# Designing a minibinder for a Herbaspirillum SnoaL-like protein

A tryptophan on a short stretch of helix is the landmark of this site, with loops and strands arranged around it. It belongs to our target, a SnoaL-like domain-containing protein from Herbaspirillum. Every structure and outcome here is a computational prediction, and none comes from an assay.

The target sequence, which may be one domain of the protein: MSNLEQRVAALEAAEAIRQLKARYASLADQKYTTNYQRQPPLRMEKIALAQAACFTEDAIWEGGAEFGASLVGRDALAQWFMRSPWCYALHYYGSPEISVEGDVASARWRLWQIALREQTKKAVLLGALTYEEYARDQQGQWLCSRMRFEQTQMLPIDAGAFPLVTSFEQITDAAVRASSSTHL

The starting design, a 71-residue helical minibinder: MERFRSDAEFNEEMFKAFDLLLEGNPEGKEMVARVAERASPDQAKMLAWMTAIQFGDVFSPEELRELASRR

Co-folded model of the target and the binder:
């Protein structure tokens, strides 16, 4: 393979990995309806299986340096993914640093996730770095073989008297009501 | 206190405890504690991480640290 062909293959791999992460994040968000409800169990299972299919059969999911332990295997990941505590979530993976070496790759991602807890209806912002490994299968498809979370932070979003809003009009109304309640 | 014979057995019991938590069943926290009693050091760290990320508002910070440090 020529030097140019090797460079093009590496760029194509990096793009495939970006598309894989975009698909993974999109699937993670599809677990919730536009009315802030979890999907029904059958639909939730289908989405969780599709999320797990973004990973290799023997993939490793890790909780970071201070935890050190891992969840192993596509089946275990599917079981994990269908057990969501949220009624809404939106995942943003960005700023990837991707390194491709033949049929394997690694990346570091930044994660921001806005979520609403099912039980409490409280909103949180989850931030993390993810260190990821990828492998190309025999069909040429790139899959995630390892995902390790680092520097995970979970920040409550204190809305005070404001509910979580979904539109500019709702945000404006909440701000007006909060201004009216101050004694100034 | 009997250790789990495999990670697959640990995962099954952990997920049963999480099902109770997802249902809002008050027995869920107790089942997490029972799983922790049987967990290896690595399994206990995984349990604490998974519990913290999904159910951190159900457990106090002290409870979560205890799950991670059980050995």

The binder meets the site with its first and third helices, and its Phe15, Phe18 and Met50 all rest against that tryptophan, the target's Trp80. Mutations always refer to the binder. Each design is built on the current lead, the best so far, and compared with it.

1. Does L22F raise predicted binding? It doesn't; it lowers it. The binder's Leu22, on the first helix, lies against the target's Arg83 and Pro85, and its backbone hydrogen-bonds to the target's Gln119. With phenylalanine, the complex cannot be placed reliably, so there are no new contacts to read. The rigid ring may fit poorly between these loops. The starting design remains the current lead.

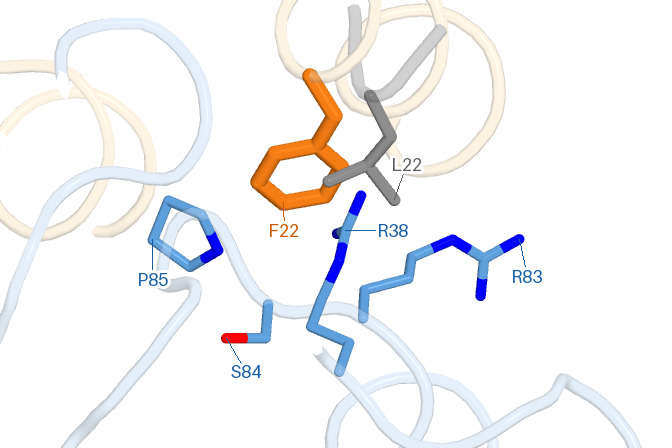
L22F beside the target's Arg83 and Pro85, with the old side chain gray, the new one orange and target residues blue, as in every close-up. Throughout, dashed lines are the polar contacts of just the one model drawn; the text counts only contacts that most of the models share.

2. If the binder carried F55Y, would its predicted binding get stronger? Yes, much stronger. Phe55, on the binder's third helix, only grazes the target's Pro85 and Arg117, whereas tyrosine settles against Pro85. Aromatic rings pair well with proline, and the added hydroxyl may help seat the ring beside a polar loop. The binder's Leu22 also shifts from the target's Arg83 to Arg38 and Glu118. This design becomes the current lead.

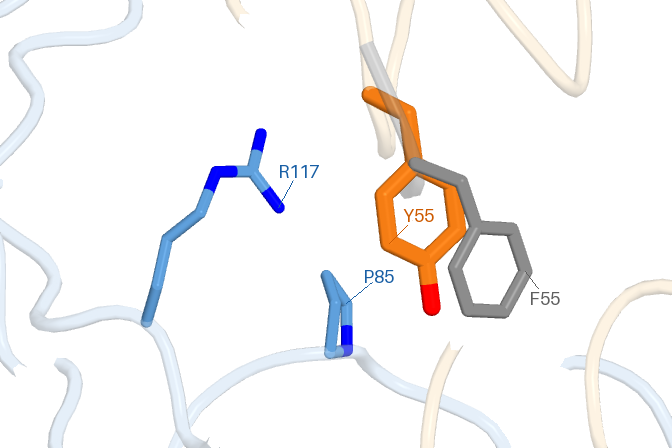
F55Y with the target's Pro85 and Arg117.

3. Would L21I, A52G and Q54F together make the binder better? Probably, yes; predicted binding improves. Binder position 21 skims the target's Gln119 either way, and position 52 gives up a faint touch on the target's Met154. On the third helix, Phe54 keeps glutamine's contacts with the target's Trp80 and Pro85 and adds Trp61 and Trp86. A ring among tryptophans is an appealing explanation, but this design alone cannot assign credit. All three mutations join the current lead.

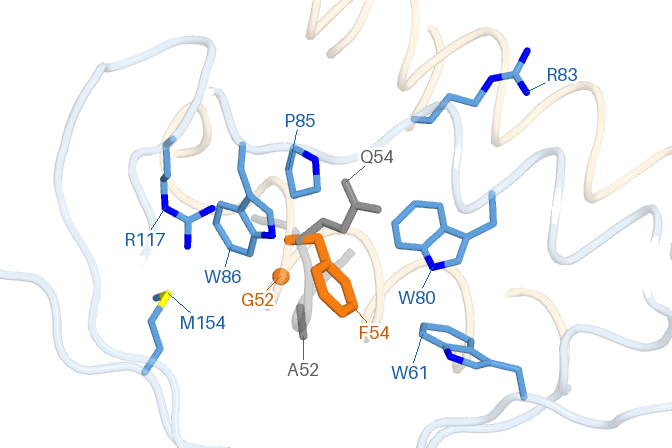
Q54F and A52G with the target's Trp61, Trp80, Pro85, Trp86 and Met154.

4. Does V58E strengthen the modelled interaction? It doesn't; it weakens it sharply. The binder's Val58 leans on the target's Gln119, and so does glutamate, while the binder's Leu22 loses the target's Arg38 and Arg83. A charge with no evident partner may be costly where a small nonpolar group used to sit. Valine stays.

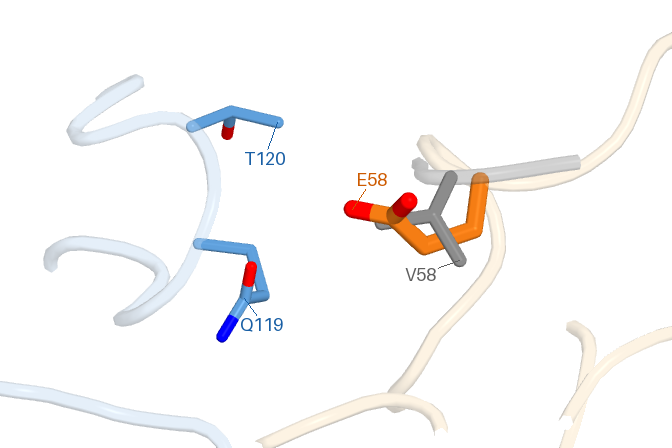
V58E with the target's Gln119 and Thr120.

5. If the binder carried M46F, M50L and V58E, would it be expected to hold on more tightly? No, it would weaken a great deal. On the binder's third helix, Phe46 keeps methionine's contacts with the target's Ala69 to Leu71 and adds Trp61. Leu50 meets the target's Trp61 and Trp80 as methionine does, and Glu58 only brushes the target's Gln119 and Thr120. Since V58E is harmful alone, it could account for the drop. None is kept.

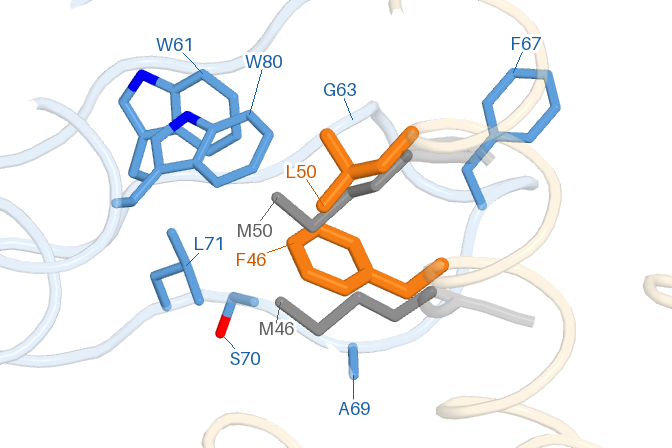
M46F and M50L with the target's Trp61, Phe67, Leu71 and Trp80.

6. Would I53T improve the binder? Probably not; predicted binding looks far worse. The binder's Ile53 sits against the target's Thr152, on the strand side of the site, and its backbone hydrogen-bonds to the target's Arg117. Threonine loses both interactions, leaving only glancing contact. A shorter, more polar side chain may fill this spot less well, at least with the rest of the binder unchanged. Isoleucine stays.

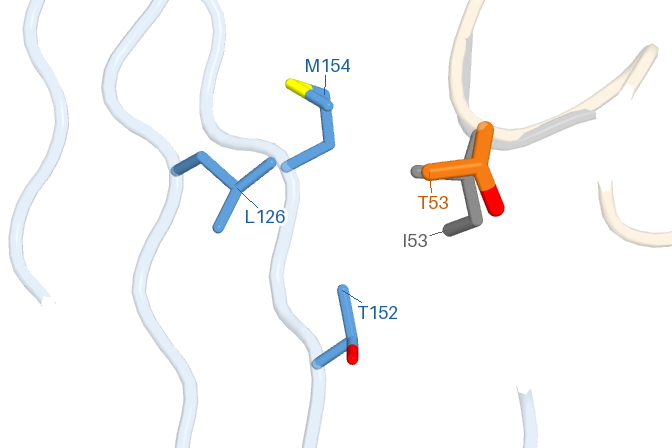
I53T with the target's Leu126, Thr152 and Met154.

7. Does combining P41A, M46F and I53T raise predicted binding? It doesn't; binding is about flat. Binder position 41 has no lasting target contact before or after, Phe46 keeps methionine's partners, and Thr53 again makes only light contact. The large penalty of I53T alone has vanished, and the contacts don't say why. Its cost evidently depends on the accompanying mutations. The current lead stands.

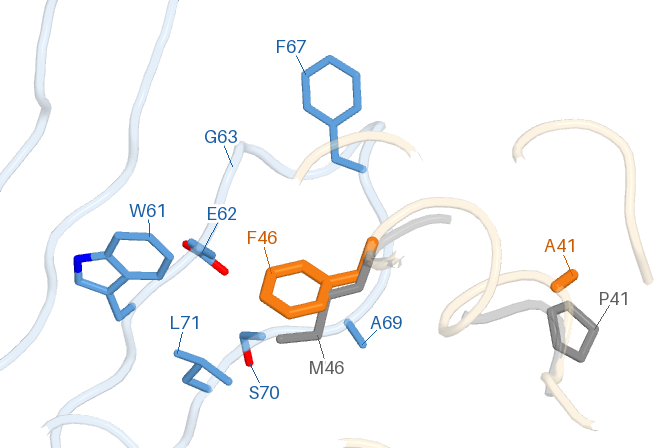
M46F and P41A with the target's Trp61, Phe67, Ala69 and Leu71.

8. If the binder carried D57V, would its computed affinity rise? No, it would fall steeply. The binder's Asp57 nestles against the target's Arg117 and Thr120 and hydrogen-bonds to the threonine. Valine makes no stable contact with the target. A carboxylate seems well suited to a hydroxyl with a positive charge next door, and valine can engage neither. Aspartate stays.

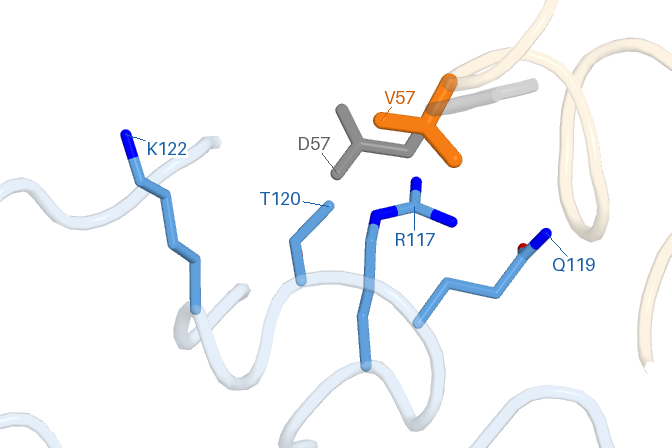
D57V with the target's Arg117, Gln119, Thr120 and Lys122.

9. Would M46F on its own make the binder better? Probably not; predicted binding looks unchanged. Like methionine, the ring lies along the target's Ala69 to Leu71, with the backbone still hydrogen-bonded to the target's Phe67. It also reaches the target's Trp61, but the binder's neighboring Lys45 and Trp49 lose the target's Gly68 and Glu62, respectively. Gains and losses may cancel, and Met46 stays.

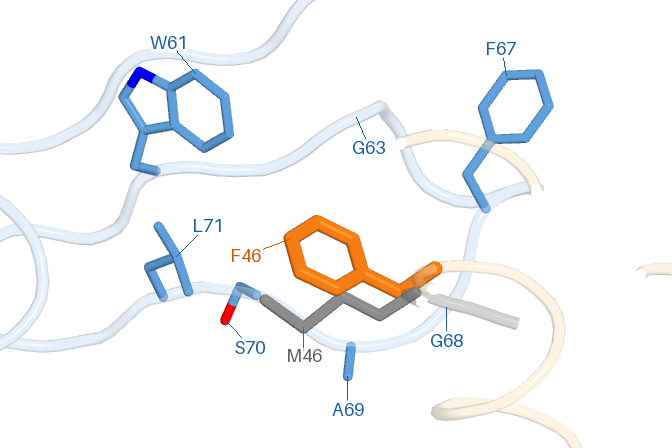
M46F with the target's Trp61, Phe67, Ala69, Ser70 and Leu71.

10. Do E30A, V58E and S69G together raise predicted binding? They don't; they lower it. Binder positions 30 and 69, on the second and fourth helices, stay clear of the target. Glu58 takes over valine's contact with the target's Gln119. The glutamate is again the likely culprit, though the contacts don't explain why the drop is milder this time. The current lead is unchanged.

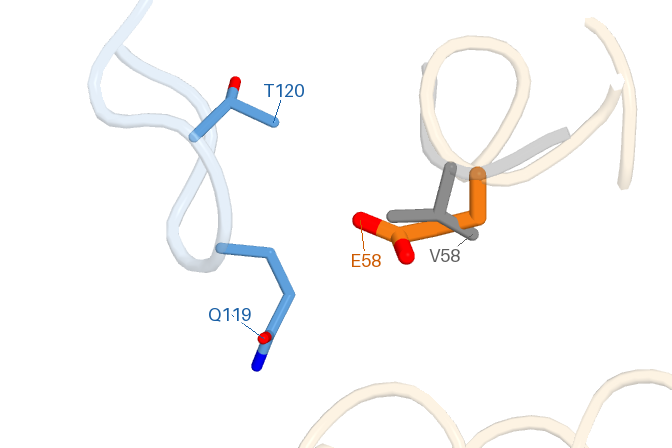
V58E beside the target's Gln119 and Thr120.

11. If the binder carried N11W, would its predicted grip tighten? No, it would loosen instead. Asn11, on the binder's first helix, hardly reaches the target's Leu71 and Ala76. Tryptophan presses against the target's Trp61, Ser70 and Leu71 and hydrogen-bonds to the backbone of Ala69. Along the same helix, however, Phe18 loses the target's Trp80, and Leu22 loses the target's Arg38 and Arg83. The bulky ring may lever the helix away from better contacts. Asparagine stays.

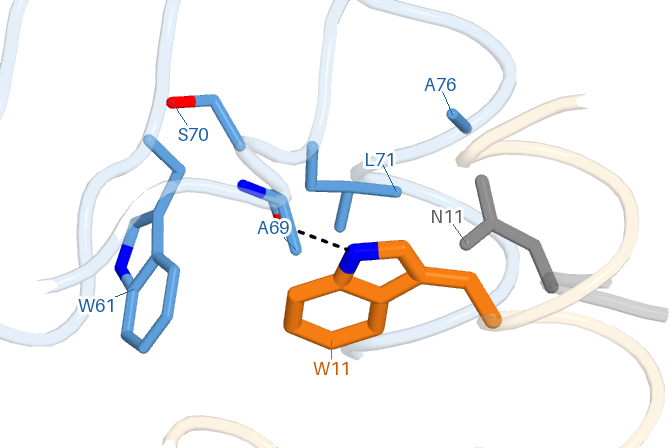
N11W with the target's Trp61, Ala69, Ser70, Leu71 and Ala76.

12. Would F54L be an improvement? Probably not; predicted binding looks much worse. The binder's Phe54 sits among the target's Trp61, Trp80, Pro85 and Trp86. With leucine, no trustworthy arrangement of the complex emerges. Greasiness alone appears insufficient in this setting, perhaps because leucine lacks the ring's reach and flat face. Phenylalanine stays.

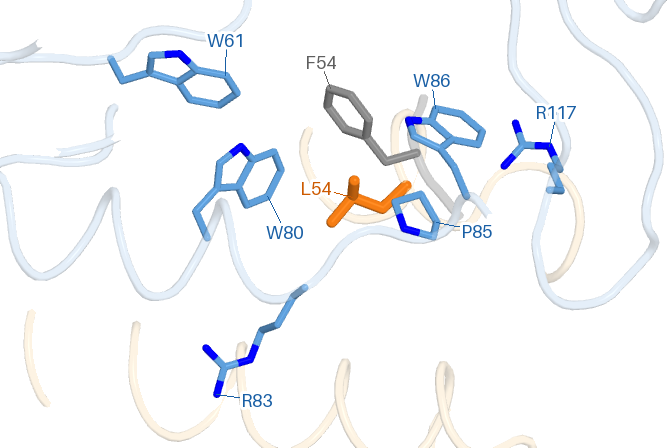
F54L with the target's Trp61, Trp80, Pro85 and Trp86.

13. Do E23R, M46A and F54V increase computed affinity? They don't; they cut it severely. Binder position 23 only skims the target's Gln119 with either charge. Of methionine's partners, Ala46 retains just the target's Ser70, and Val54 keeps the target's Trp80 and Pro85 but loses Trp61 and Trp86. Shrinking two interface side chains probably leaves gaps, though their effects can't be separated. None is carried forward.

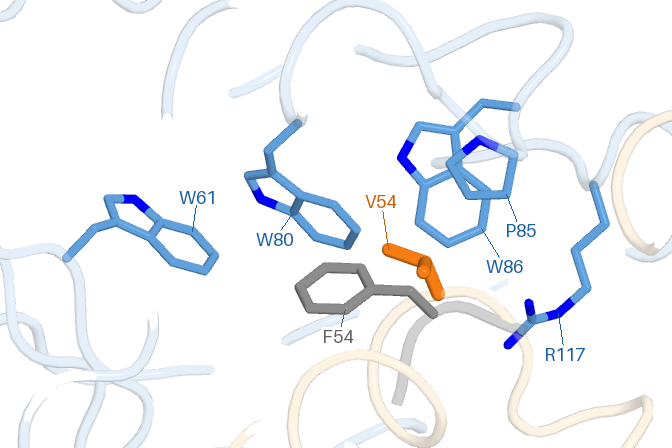
F54V with the target's Trp61, Trp80, Pro85 and Trp86.

14. If the binder carried G24Q, would its modelled binding get stronger? No, it would get far weaker. Position 24, in the loop after the binder's first helix, makes only fleeting contact with the target's Gln119 as either residue, so local contacts explain little. Glycine can adopt backbone angles that strain other residues, and this turn may rely on them. Glycine stays.

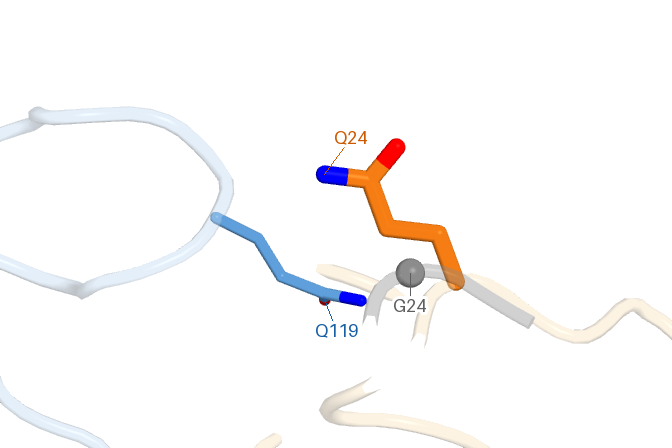
G24Q with the target's Gln119.

15. Would L22M, M46L and Y55F make a better binder? Probably not; predicted binding drops a long way. Met22 keeps the target's Arg83 but trades Arg38 and Glu118 for Ser84. Leu46 loses the target's Leu71 and the backbone bond to Phe67. In the current lead, Tyr55 rests on the target's Trp80 and Pro85 and hydrogen-bonds to the backbone of Arg83, while Phe55 hardly engages. Undoing the earlier gain is a plausible cause, but the other mutations may contribute. The current lead holds.

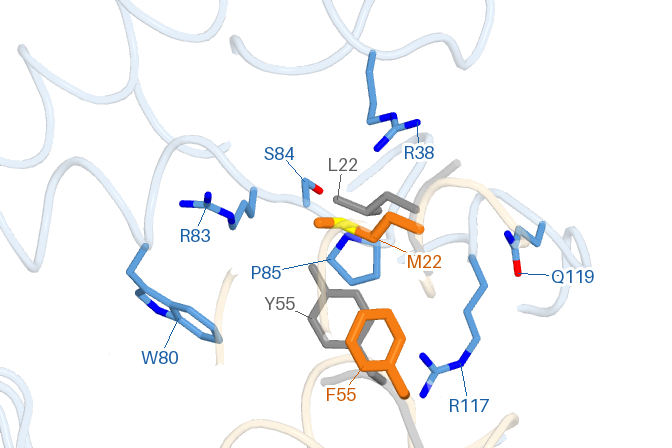
L22M and Y55F with the target's Arg38, Trp80, Arg83, Ser84 and Pro85.

16. Does Y55N raise predicted binding? It doesn't; it lowers it drastically. Asparagine gives up tyrosine's packing and hydrogen bond, and merely grazes the target's Arg117. The binder's Phe18 also comes off the target's Trp80. Since phenylalanine offers a ring and asparagine a polar tip, and both fare worse, this position seems to benefit from having the two together. Tyrosine stays.

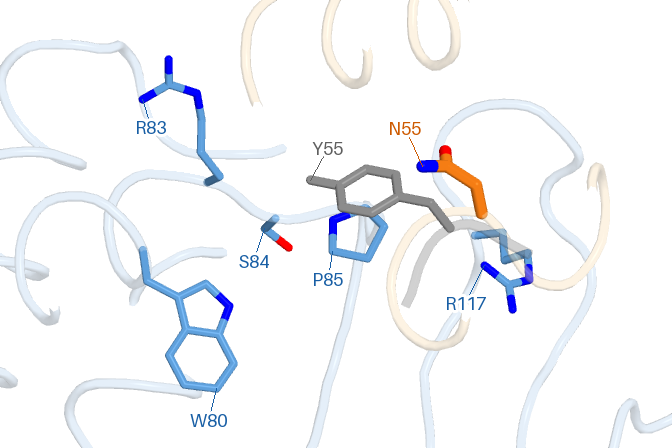
Y55N with the target's Trp80, Arg83, Pro85 and Arg117.

17. If the binder carried F15Y, F54L and D57S, would its predicted binding strengthen? No, it would stay about the same, with the binder in a shifted position. Tyr15 leaves the target's Leu71 and hydrogen-bonds to the backbone of the target's Ala76 and Trp80. Leu54 loses the target's Trp61, Pro85 and Trp86, meeting Trp80, Arg83 and Ser84, and Ser57 only brushes the target's Gln119. The new arrangement may offset the lost ring and carboxylate, but no single mutation can be credited. The current lead remains.

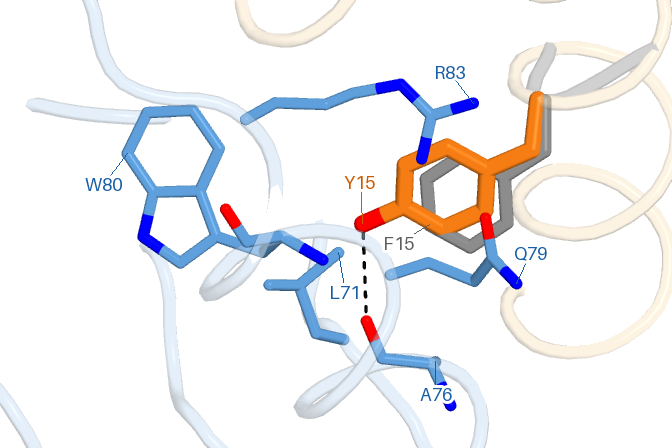
F15Y with the target's Leu71, Ala76, Gln79, Trp80 and Arg83, the old binder laid onto the new pose.

18. Would F54Q make the binder better? Probably not; predicted binding looks far worse. Restoring the original glutamine adds a hydrogen bond to the backbone of the target's Arg83 but gives up the target's Trp61 and Trp86. Aromatic packing seems worth more here than that bond. This reversal isolates position 54 and supports Q54F as the main contributor in design 3. Phenylalanine stays.

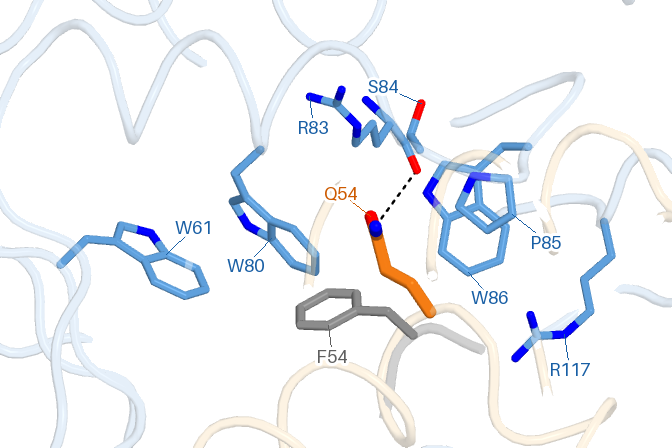
F54Q with the target's Trp61, Trp80, Arg83, Pro85 and Trp86.

The best design overall is design 3, carrying L21I, A52G, Q54F and F55Y. It is predicted to bind far better than the starting design, with a confidently modelled interface.

Its sequence: MERFRSDAEFNEEMFKAFDLILEGNPEGKEMVARVAERASPDQAKMLAWMTGIFYGDVFSPEELRELASRR

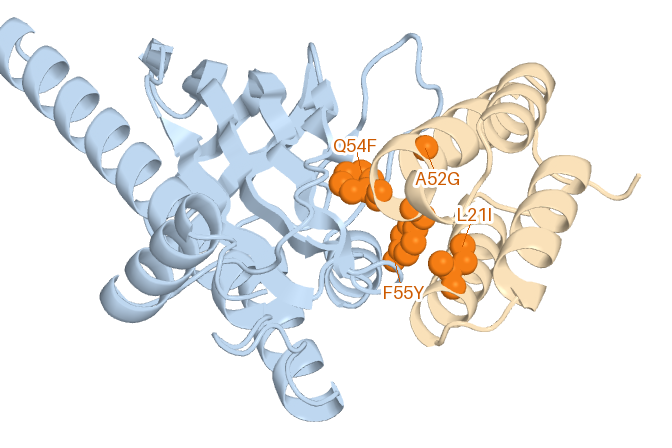
The whole final complex, with the target pale blue, the binder pale orange and side chains that differ from the start as orange spheres.

So what does this target want? The predictions favor a nonpolar, largely aromatic surface around its Trp80. The clearest preferences are phenylalanine at binder position 54, reaching the target's Trp61 and Trp86, and tyrosine at 55, covering the target's Pro85 and bonding to the backbone of Arg83. The binder's Phe15, Phe18 and Met50 complete that surface, and its Trp49 extends it to the target's Phe67 and Phe149, though none of these four is tested alone. Position 46 accepts a large nonpolar side chain, either methionine or phenylalanine.

Around the edges, the predictions favor the binder's Leu22, Ile53 and Val58 for packing, Gly24 in the turn, and Asp57 facing the target's Arg117 and Thr120. The binder's Asp19 also keeps a salt bridge to the target's Arg83. They argue against bulky rings at binder positions 11 and 22, glutamate at 58, and smaller or mismatched replacements at 53, 54, 55 and 57. Some substitutions at 53, 54 and 57 are tolerated alongside other mutations, but none of those combinations is predicted to bind better.